The target is a NifU family protein from Nannocystaceae.

Target sequence: MLDGEALIERVREVLAECRPMIQQDGGDLHLLDIKDDIVHVALSGNCIGCPSSQATLKQGIEKRLRLRIPQIKGVASPQLQ

Starting antibody Fv, with heavy (HC) and light (LC) chains each numbered sequentially: VH: QVQLVQSGAEVKKPGASVKVSCKASGYTSTDYVIHWVRQAPGQGLEWIGKILFDTGVAHFNQKFEDRATLTVDRSTSTVYMELSSLRSEDTAVYYCAKEYEGAMGYWGQGTTVTVSS VL: DIQMTQSPSSLSASVGDRVTITCRTSGNVYGVLAWYQQKPGKAPKLLIYNAKRLADAVPSRFSGSGSGTDYTLTISSLQPEDFATYYCQHYYSKPPTFGGGTKVEIK

Computed backbone of the complex, before any changes:
């Protein structure tokens, strides 16, 4: 079970794999916090005005995180409350 | 570790162009982003644009879009910023910076550009 | 464009003081905000990214907080090397913009 800094670093590594695809479309992905094994992210750039695309992207990020880091319970974004 | 070394100071006349280089030293992958920011004497910071090193795709502040050009030379690990139709208001220190987690994590030493008649 | 308003524009403080600098944004930036330190004649240095993440090799006396449109940089115990100008910057939308700066001077 990963904790504190080790969990943050592992999550950052997995999210870094996702960023190039998002950046090709003029957007980006930011790790805000990890609370109770929920990863909080924000999207930036060209795609921030399309909630359905953001929801699909969030689901893909969550699936990858849970696959690579099984202790992760989910992904949340303040933009998609 | 990435280090960014910029070309030397430039003195230009109004109407000319300036081209500033920013060379990454050491081993670098092709997947990072370089930003350009300027700072007029005694003033705050102003974003000019960014370029994706891998693809050469650039994005600009609308204020500069018709005068600024960003290019990449992968063989020398160098990014160039060119600003045309210079005015006295373009006198500033110009910085390149490598992106880290979306912020500007690693900065060049700056290049002073002076535009005077 | 999202406008960034820093306050105060300058302050005087003594070594050991707790210093708080604020940054208000004209629109929600959802924590996509950084803080930089700049000393005269030098390039800016990243302190904080994504509102509260400490950058590499930055001392733990620096911290960031806030959400929405209100963000804060705190220096818990000011040191001699901390006298500098501090800038906030959002990178949520194009163009990223910087605050006007806060100059921290020795009292």
């Amino acid at each position: 079970m990963l904790d504190g800094e080790a969990l943050i670093e592992r999550v950052r590594e997995v999210l870094a794999e996702c960023r190039p695809m998002i950046q090709q479309d003029g957007g980006d992905l930011h790790l805000l916090d990890i609370k109770d094994d929920i990863v909080h992210v924000a999207l930036s750039g060209n795609c921030i005005g399309c909630p359905s695309s953001q929801a699909t992207l969030k689901q893909g990020i969550e699936k990858r995180l849970r696959l690579r880091i099984p202790q992760i319970k989910g992904v949340a974004s303040p933009q998609l409350q | 570790q990435v280090q960014l070394v910029q070309s030397g100071a430039e003195v230009k006349k109004p109407g000319a162009s300036v081209k500033v280089s920013c060379k990454a030293s050491g081993y670098t992958s092709t997947d990072y982003v370089i930003h350009w920011v300027r700072q007029a004497p005694g003033q705050g910071l102003e974003w000019i644009g960014k370029i994706l090193f891998d693809t050469g795709v650039a994005h600009f502040n609308q204020k500069f879009e018709d005068r600024a050009t960003l290019t990449v030379d992968r063989s020398t690990s160098t990014v160039y910023m060119e600003l045309s139709s210079l005015r006295s208001e373009d006198t500033a220190v110009y910085y390149c910076a490598k992106e880290y987690e979306g912020a500007m994590g690693y900065w060049g030493q700056g290049t002073t550009v002076t535009v005077s008649s | 464009d999202i406008q960034m308003t820093q306050s105060p524009s300058s302050l005087s403080a003594s070594v050991g003081d707790r210093v708080t600098i604020t940054c208000r944004t004209s629109g929600n930036v959802y924590g996509v905000l950084a803080w930089y330190q700049q000393k005269p004649g030098k390039a800016p240095k990243l302190l904080i990214y994504n509102a509260k993440r400490l950058a590499d090799a930055v001392p733990s006396r620096f911290s960031g907080s806030g959400s929405g449109t209100d963000y804060t940089l705190t220096i818990s115990s000011l040191q001699p090397e901390d006298f500098a100008t501090y800038y906030c910057q959002h990178y949520y939308s194009k163009p990223p913009t910087f605050g006007g700066g806060t100059k921290v001077e020795i009292k």

All structures here are modelled, so every effect on binding is a prediction rather than a measurement.

## Mutant 1

Problem: What follows from changing LC arginine 53 to tyrosine and LC tyrosine 92 to glutamate?

Solution: Predicted binding is about the same, so the starting design remains the incumbent. LC Tyr53 adds backbone hydrogen bonds and packing around target Leu32 and Asp33, while LC Glu92 loses tyrosine's packing against target Ser44 and Ile48. Gain and loss may cancel.

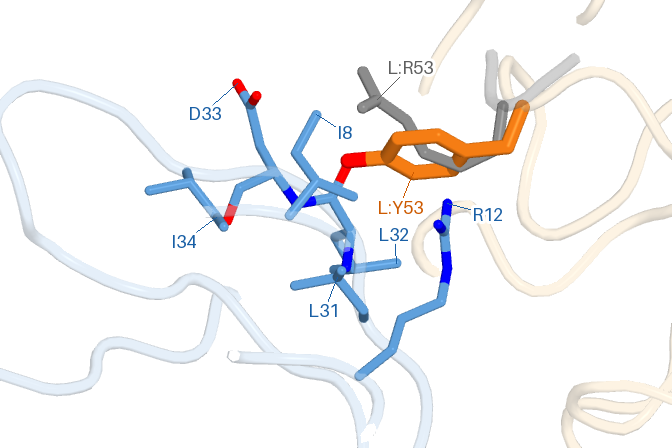
LC arginine 53 (gray) to tyrosine (orange), with target residues including Leu32 and Asp33 (blue). Dashes in these pictures mark polar contacts in a single prediction; the text counts only contacts that most of the models share.

## Mutant 2

Problem: What does changing HC glutamate 99 to aspartate do?

Solution: It is predicted to strengthen binding and is kept. Both acids form a salt bridge with target Arg19 and lie near the like charge of target Asp28. The gains appear elsewhere: HC Leu52 packs against target Gln23, while HC Thr55 and Val57 engage target Gln24. Perhaps the shorter side chain lets the heavy chain settle closer.

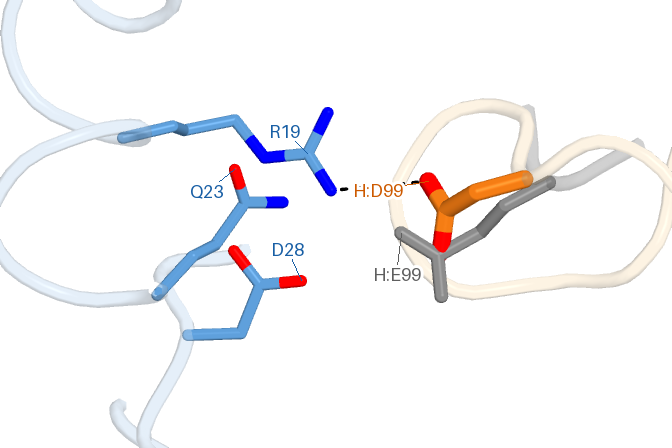
HC glutamate 99 to aspartate, with target Arg19, Gln23 and Asp28.

## Mutant 3

Problem: How does HC leucine 52 to proline fare?

Solution: The change is predicted to weaken binding, and the incumbent stays. Leucine rests against target Gln23 and Gln24, whereas proline makes no lasting contact. HC Thr55 and Val57 also release target Gln24, suggesting that proline's constrained backbone disturbs the loop.

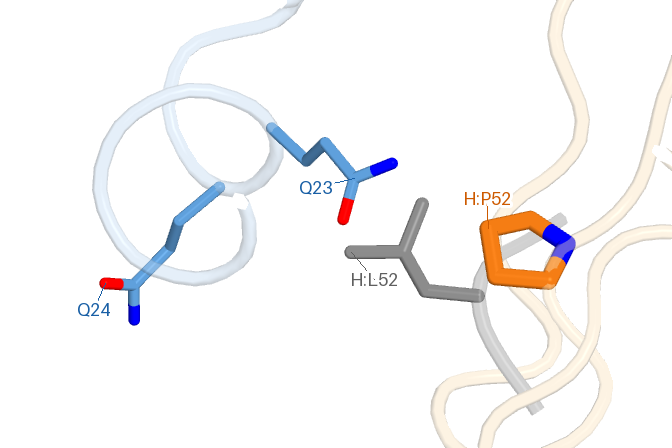
HC leucine 52 to proline, with target Gln23 and Gln24.

## Mutant 4

Problem: What comes of pairing LC tyrosine 30 to serine with LC tyrosine 92 to arginine?

Solution: Together they are predicted to weaken binding, and neither is kept. LC Ser30 still reaches target Pro78 but loses Gln79. LC Arg92 gives up packing against target Ile48, though it hydrogen-bonds to the target backbone at Leu43 and Gln79. The new bonds may not repay the lost aromatic packing.

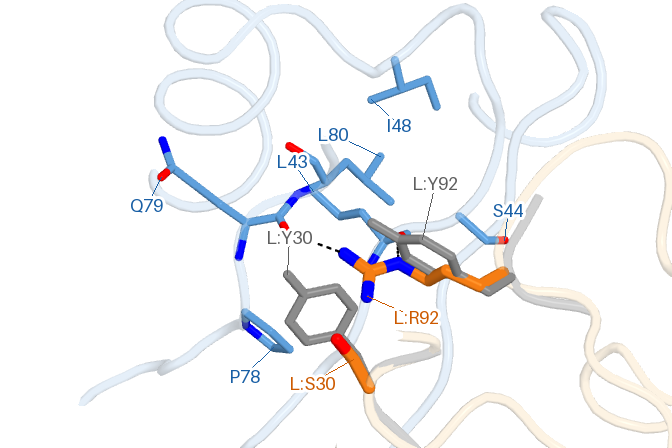
LC tyrosine 30 to serine and tyrosine 92 to arginine, with target Ile48, Pro78 and Gln79.

## Mutant 5

Problem: What is the effect of HC valine 33 to isoleucine?

Solution: Binding is predicted to stay about level, so valine remains. The larger side chain packs against target Gln23, which valine only grazes, but HC Leu52 loses its own contact there. This looks like an exchange of contacts.

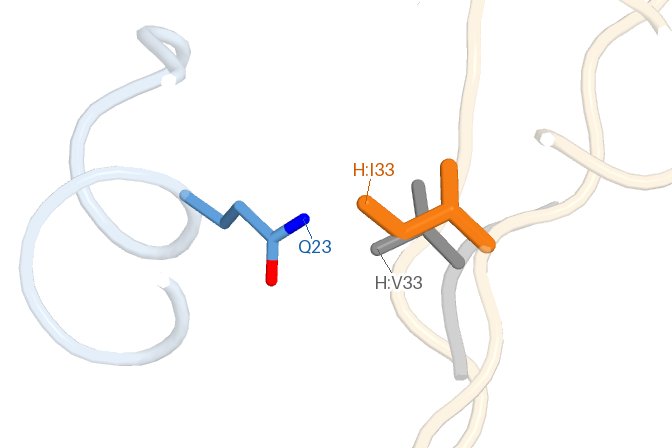
HC valine 33 to isoleucine, with target Gln23.

## Mutant 6

Problem: How do LC glycine 31 to glutamate and LC tyrosine 91 to histidine act together?

Solution: The pair is predicted to weaken binding and is dropped. LC Glu31, like glycine, only brushes target Leu32, and LC His91 loses tyrosine's packing against target His30. Either the smaller ring or an acid with no target partner could be responsible.

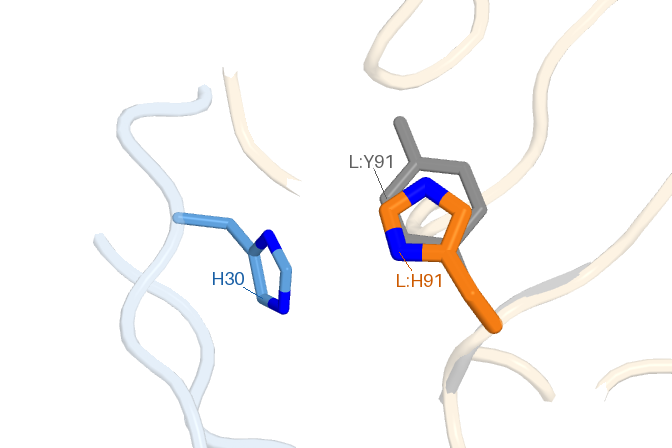
LC tyrosine 91 to histidine, with target His30.

## Mutant 7

Problem: What happens on changing HC glycine 102 to lysine?

Solution: This is predicted to weaken binding greatly, so glycine stays. Glycine lies just beside target Arg19, Asp28 and His30. With lysine, the complex cannot be modelled reliably, so crowding by the long side chain is only a possible explanation.

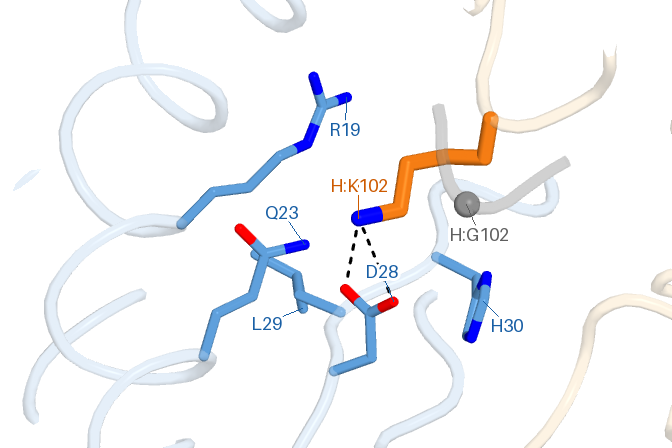
HC glycine 102 to lysine, with target Arg19, Asp28 and His30.

## Mutant 8

Problem: How does LC tyrosine 92 to aspartate fare?

Solution: Aspartate is predicted to weaken binding and is not adopted. It preserves the hydrogen bonds to target Gly45 and Gln79 but loses the packing against target Ile48 and Gln79. This suggests that tyrosine's broad ring supplies something hydrogen bonds alone do not.

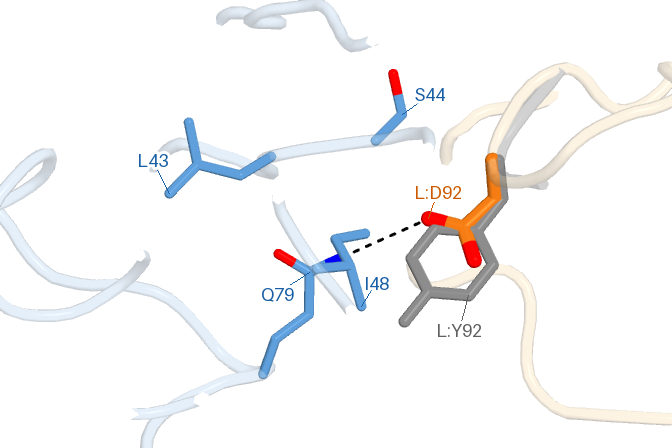
LC tyrosine 92 to aspartate, with target Ile48 and Gln79.

## Mutant 9

Problem: What does changing LC arginine 53 to phenylalanine do?

Solution: The change is predicted to strengthen binding, giving a new incumbent. Arginine packs only against target Ile8, while phenylalanine also covers target Leu31 and Leu32. A nonpolar ring probably suits this hydrophobic patch better than a charged group that is costly to bury.

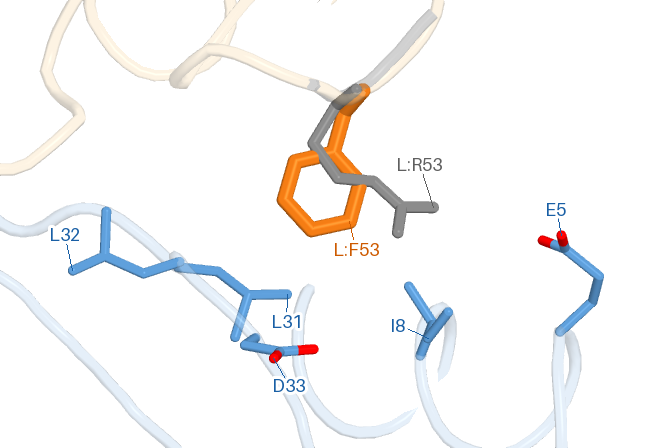
LC arginine 53 to phenylalanine, with target Ile8, Leu31 and Leu32.

## Mutant 10

Problem: What is the effect of LC serine 93 to proline?

Solution: Proline is predicted to weaken binding, so serine stays. Only glancing contacts with target Gly45 and Ile48 disappear, which hardly explains the result. Proline may restrict the loop's backbone unfavorably.

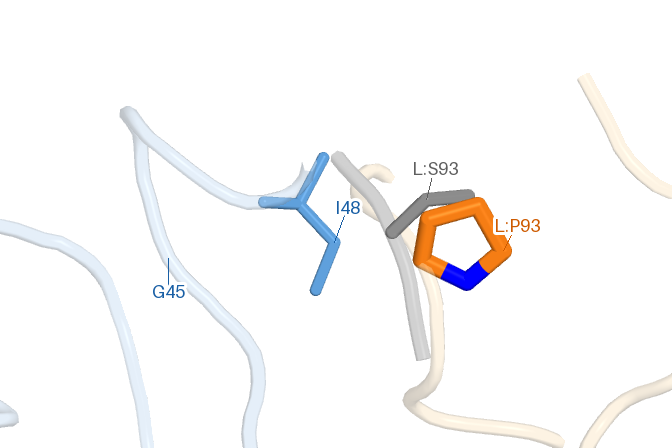
LC serine 93 to proline, with target Gly45 and Ile48.

## Mutant 11

Problem: What follows from HC valine 57 to serine together with HC tyrosine 100 to glutamate?

Solution: Predicted binding hardly moves, and the incumbent stands. Valine and serine alike only skim target Gln24 here. HC Glu100 loses tyrosine's hydrogen bond to target Arg12, so that bond seems dispensable, at least in this pairing.

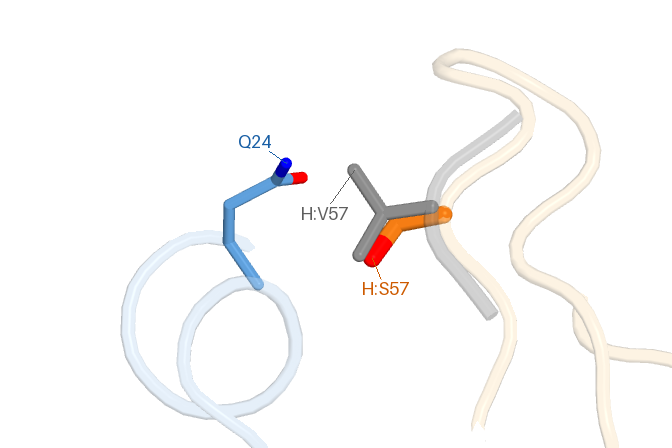
HC valine 57 to serine, with target Gln24.

## Mutant 12

Problem: What happens on changing LC phenylalanine 53 to serine?

Solution: It is predicted to weaken binding, and phenylalanine is retained. Small, polar serine loses all the packing against target Ile8, Leu31 and Leu32, supporting the idea that this patch rewards nonpolar bulk.

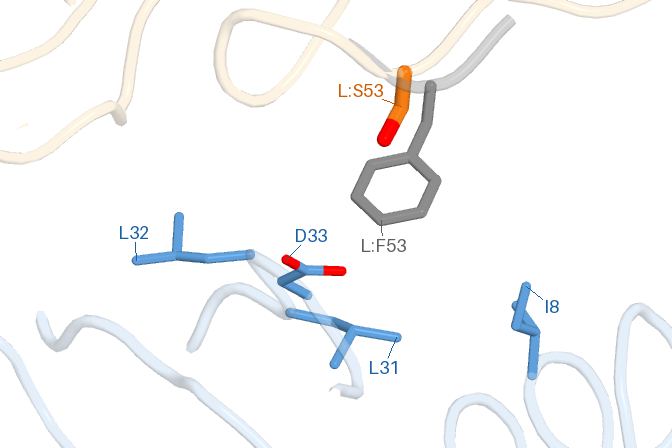
LC phenylalanine 53 to serine, with target Ile8, Leu31 and Leu32.

## Mutant 13

Problem: How do HC glutamate 101 to glutamine and LC asparagine 50 to leucine act together?

Solution: They are predicted to weaken binding, and both are dropped. Neutral HC Gln101 loses the salt bridge to target Arg12 and the backbone hydrogen bond to target His30. LC Leu50 trades a hydrogen bond with the backbone of target Leu31 for packing against His30. The polar losses probably matter, but their shares cannot be separated.

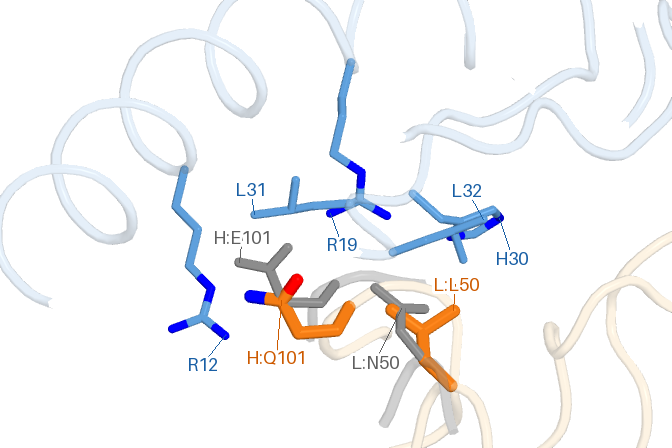
HC glutamate 101 to glutamine and LC asparagine 50 to leucine, with target Arg12, His30 and Leu31.

## Mutant 14

Problem: What comes of pairing HC aspartate 31 to tyrosine with HC methionine 104 to alanine?

Solution: This mutant is predicted to strengthen binding and becomes the incumbent. HC Tyr31 lies against target Pro20, where aspartate has no lasting contact. Neither residue at HC 104 engages the target. Aromatic rings often pack well against proline, but alanine may contribute indirectly, so the credit belongs to the pair.

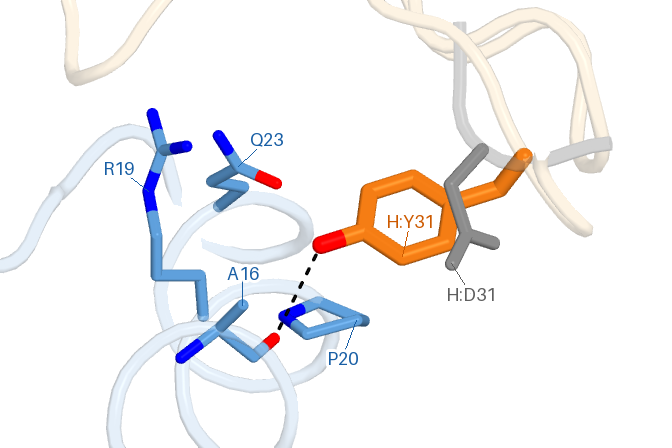
HC aspartate 31 to tyrosine, with target Arg19, Pro20 and Gln23.

## Mutant 15

Problem: What follows from HC tyrosine 31 to leucine together with HC glycine 102 to tyrosine?

Solution: The combination is predicted to weaken binding sharply and is discarded. HC Leu31 scarcely reaches target Pro20. HC Tyr102 packs against target Arg19, Asp28, Leu29 and His30, yet HC Leu52 and Thr55 lose contacts with target Gln23 and Gln24. Bulk at HC 102 may displace the heavy chain, which would also fit the lysine result.

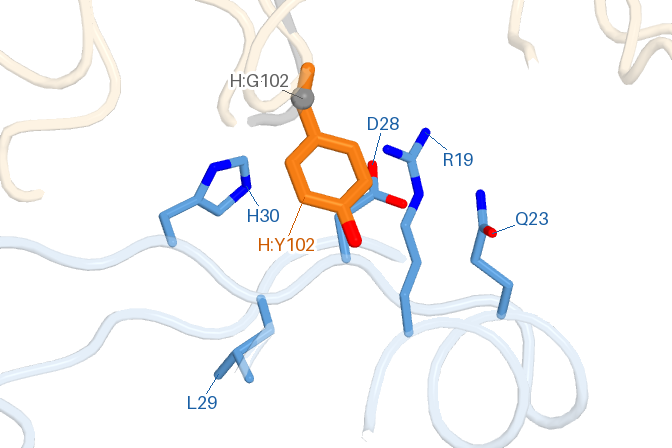
HC glycine 102 to tyrosine, with target Arg19, Asp28, Leu29 and His30.

## Mutant 16

Problem: How do LC tyrosine 30 to leucine and LC tyrosine 91 to methionine fare together?

Solution: They are predicted to leave binding much as it is, so the incumbent holds. LC Leu30 preserves the packing against target Pro78 and Gln79, while LC Met91 only grazes target His30, where tyrosine packs. Neither ring appears essential.

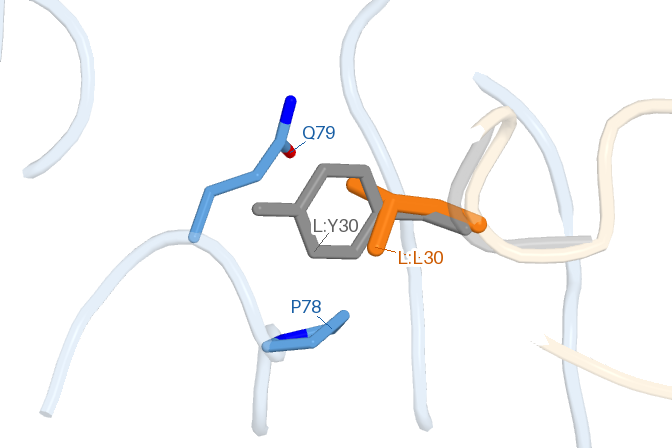
LC tyrosine 30 to leucine, with target Pro78 and Gln79.

## The final design

The best design is mutant 14, which combines HC aspartate 31 to tyrosine, HC glutamate 99 to aspartate, HC methionine 104 to alanine and LC arginine 53 to phenylalanine. Together these changes are predicted to strengthen binding greatly over the start.

Final sequence: VH: QVQLVQSGAEVKKPGASVKVSCKASGYTSTYYVIHWVRQAPGQGLEWIGKILFDTGVAHFNQKFEDRATLTVDRSTSTVYMELSSLRSEDTAVYYCAKDYEGAAGYWGQGTTVTVSS VL: DIQMTQSPSSLSASVGDRVTITCRTSGNVYGVLAWYQQKPGKAPKLLIYNAKFLADAVPSRFSGSGSGTDYTLTISSLQPEDFATYYCQHYYSKPPTFGGGTKVEIK

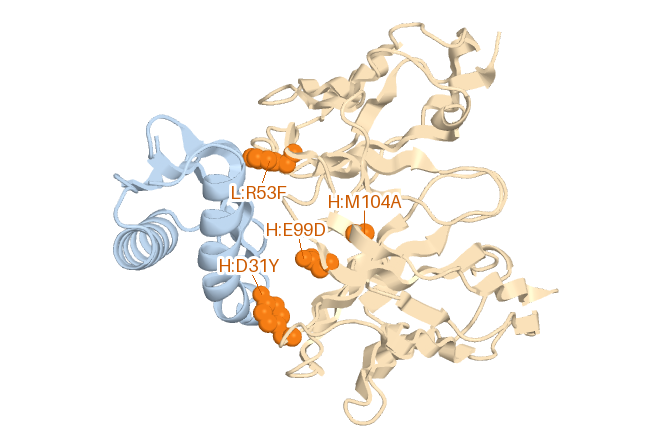
The final complex, with the target pale blue, the binder pale orange and the changed side chains as orange spheres.

## What this target wants

The predictions favor aromatic packing from LC Phe53 on target Ile8, Leu31 and Leu32, from LC Tyr92 on target Ile48, and possibly from HC Tyr31 on target Pro20. They favor acids opposite the target's arginines: a short HC Asp99 for target Arg19 and, less certainly, HC Glu101 for target Arg12. HC Leu52 and its loop cover target Gln23 and Gln24, while either tyrosine or leucine seems to serve at LC 30.

The predictions argue against large side chains at HC 102, proline at HC 52 or LC 93, and small polar replacements for the rings at LC 53 and LC 92.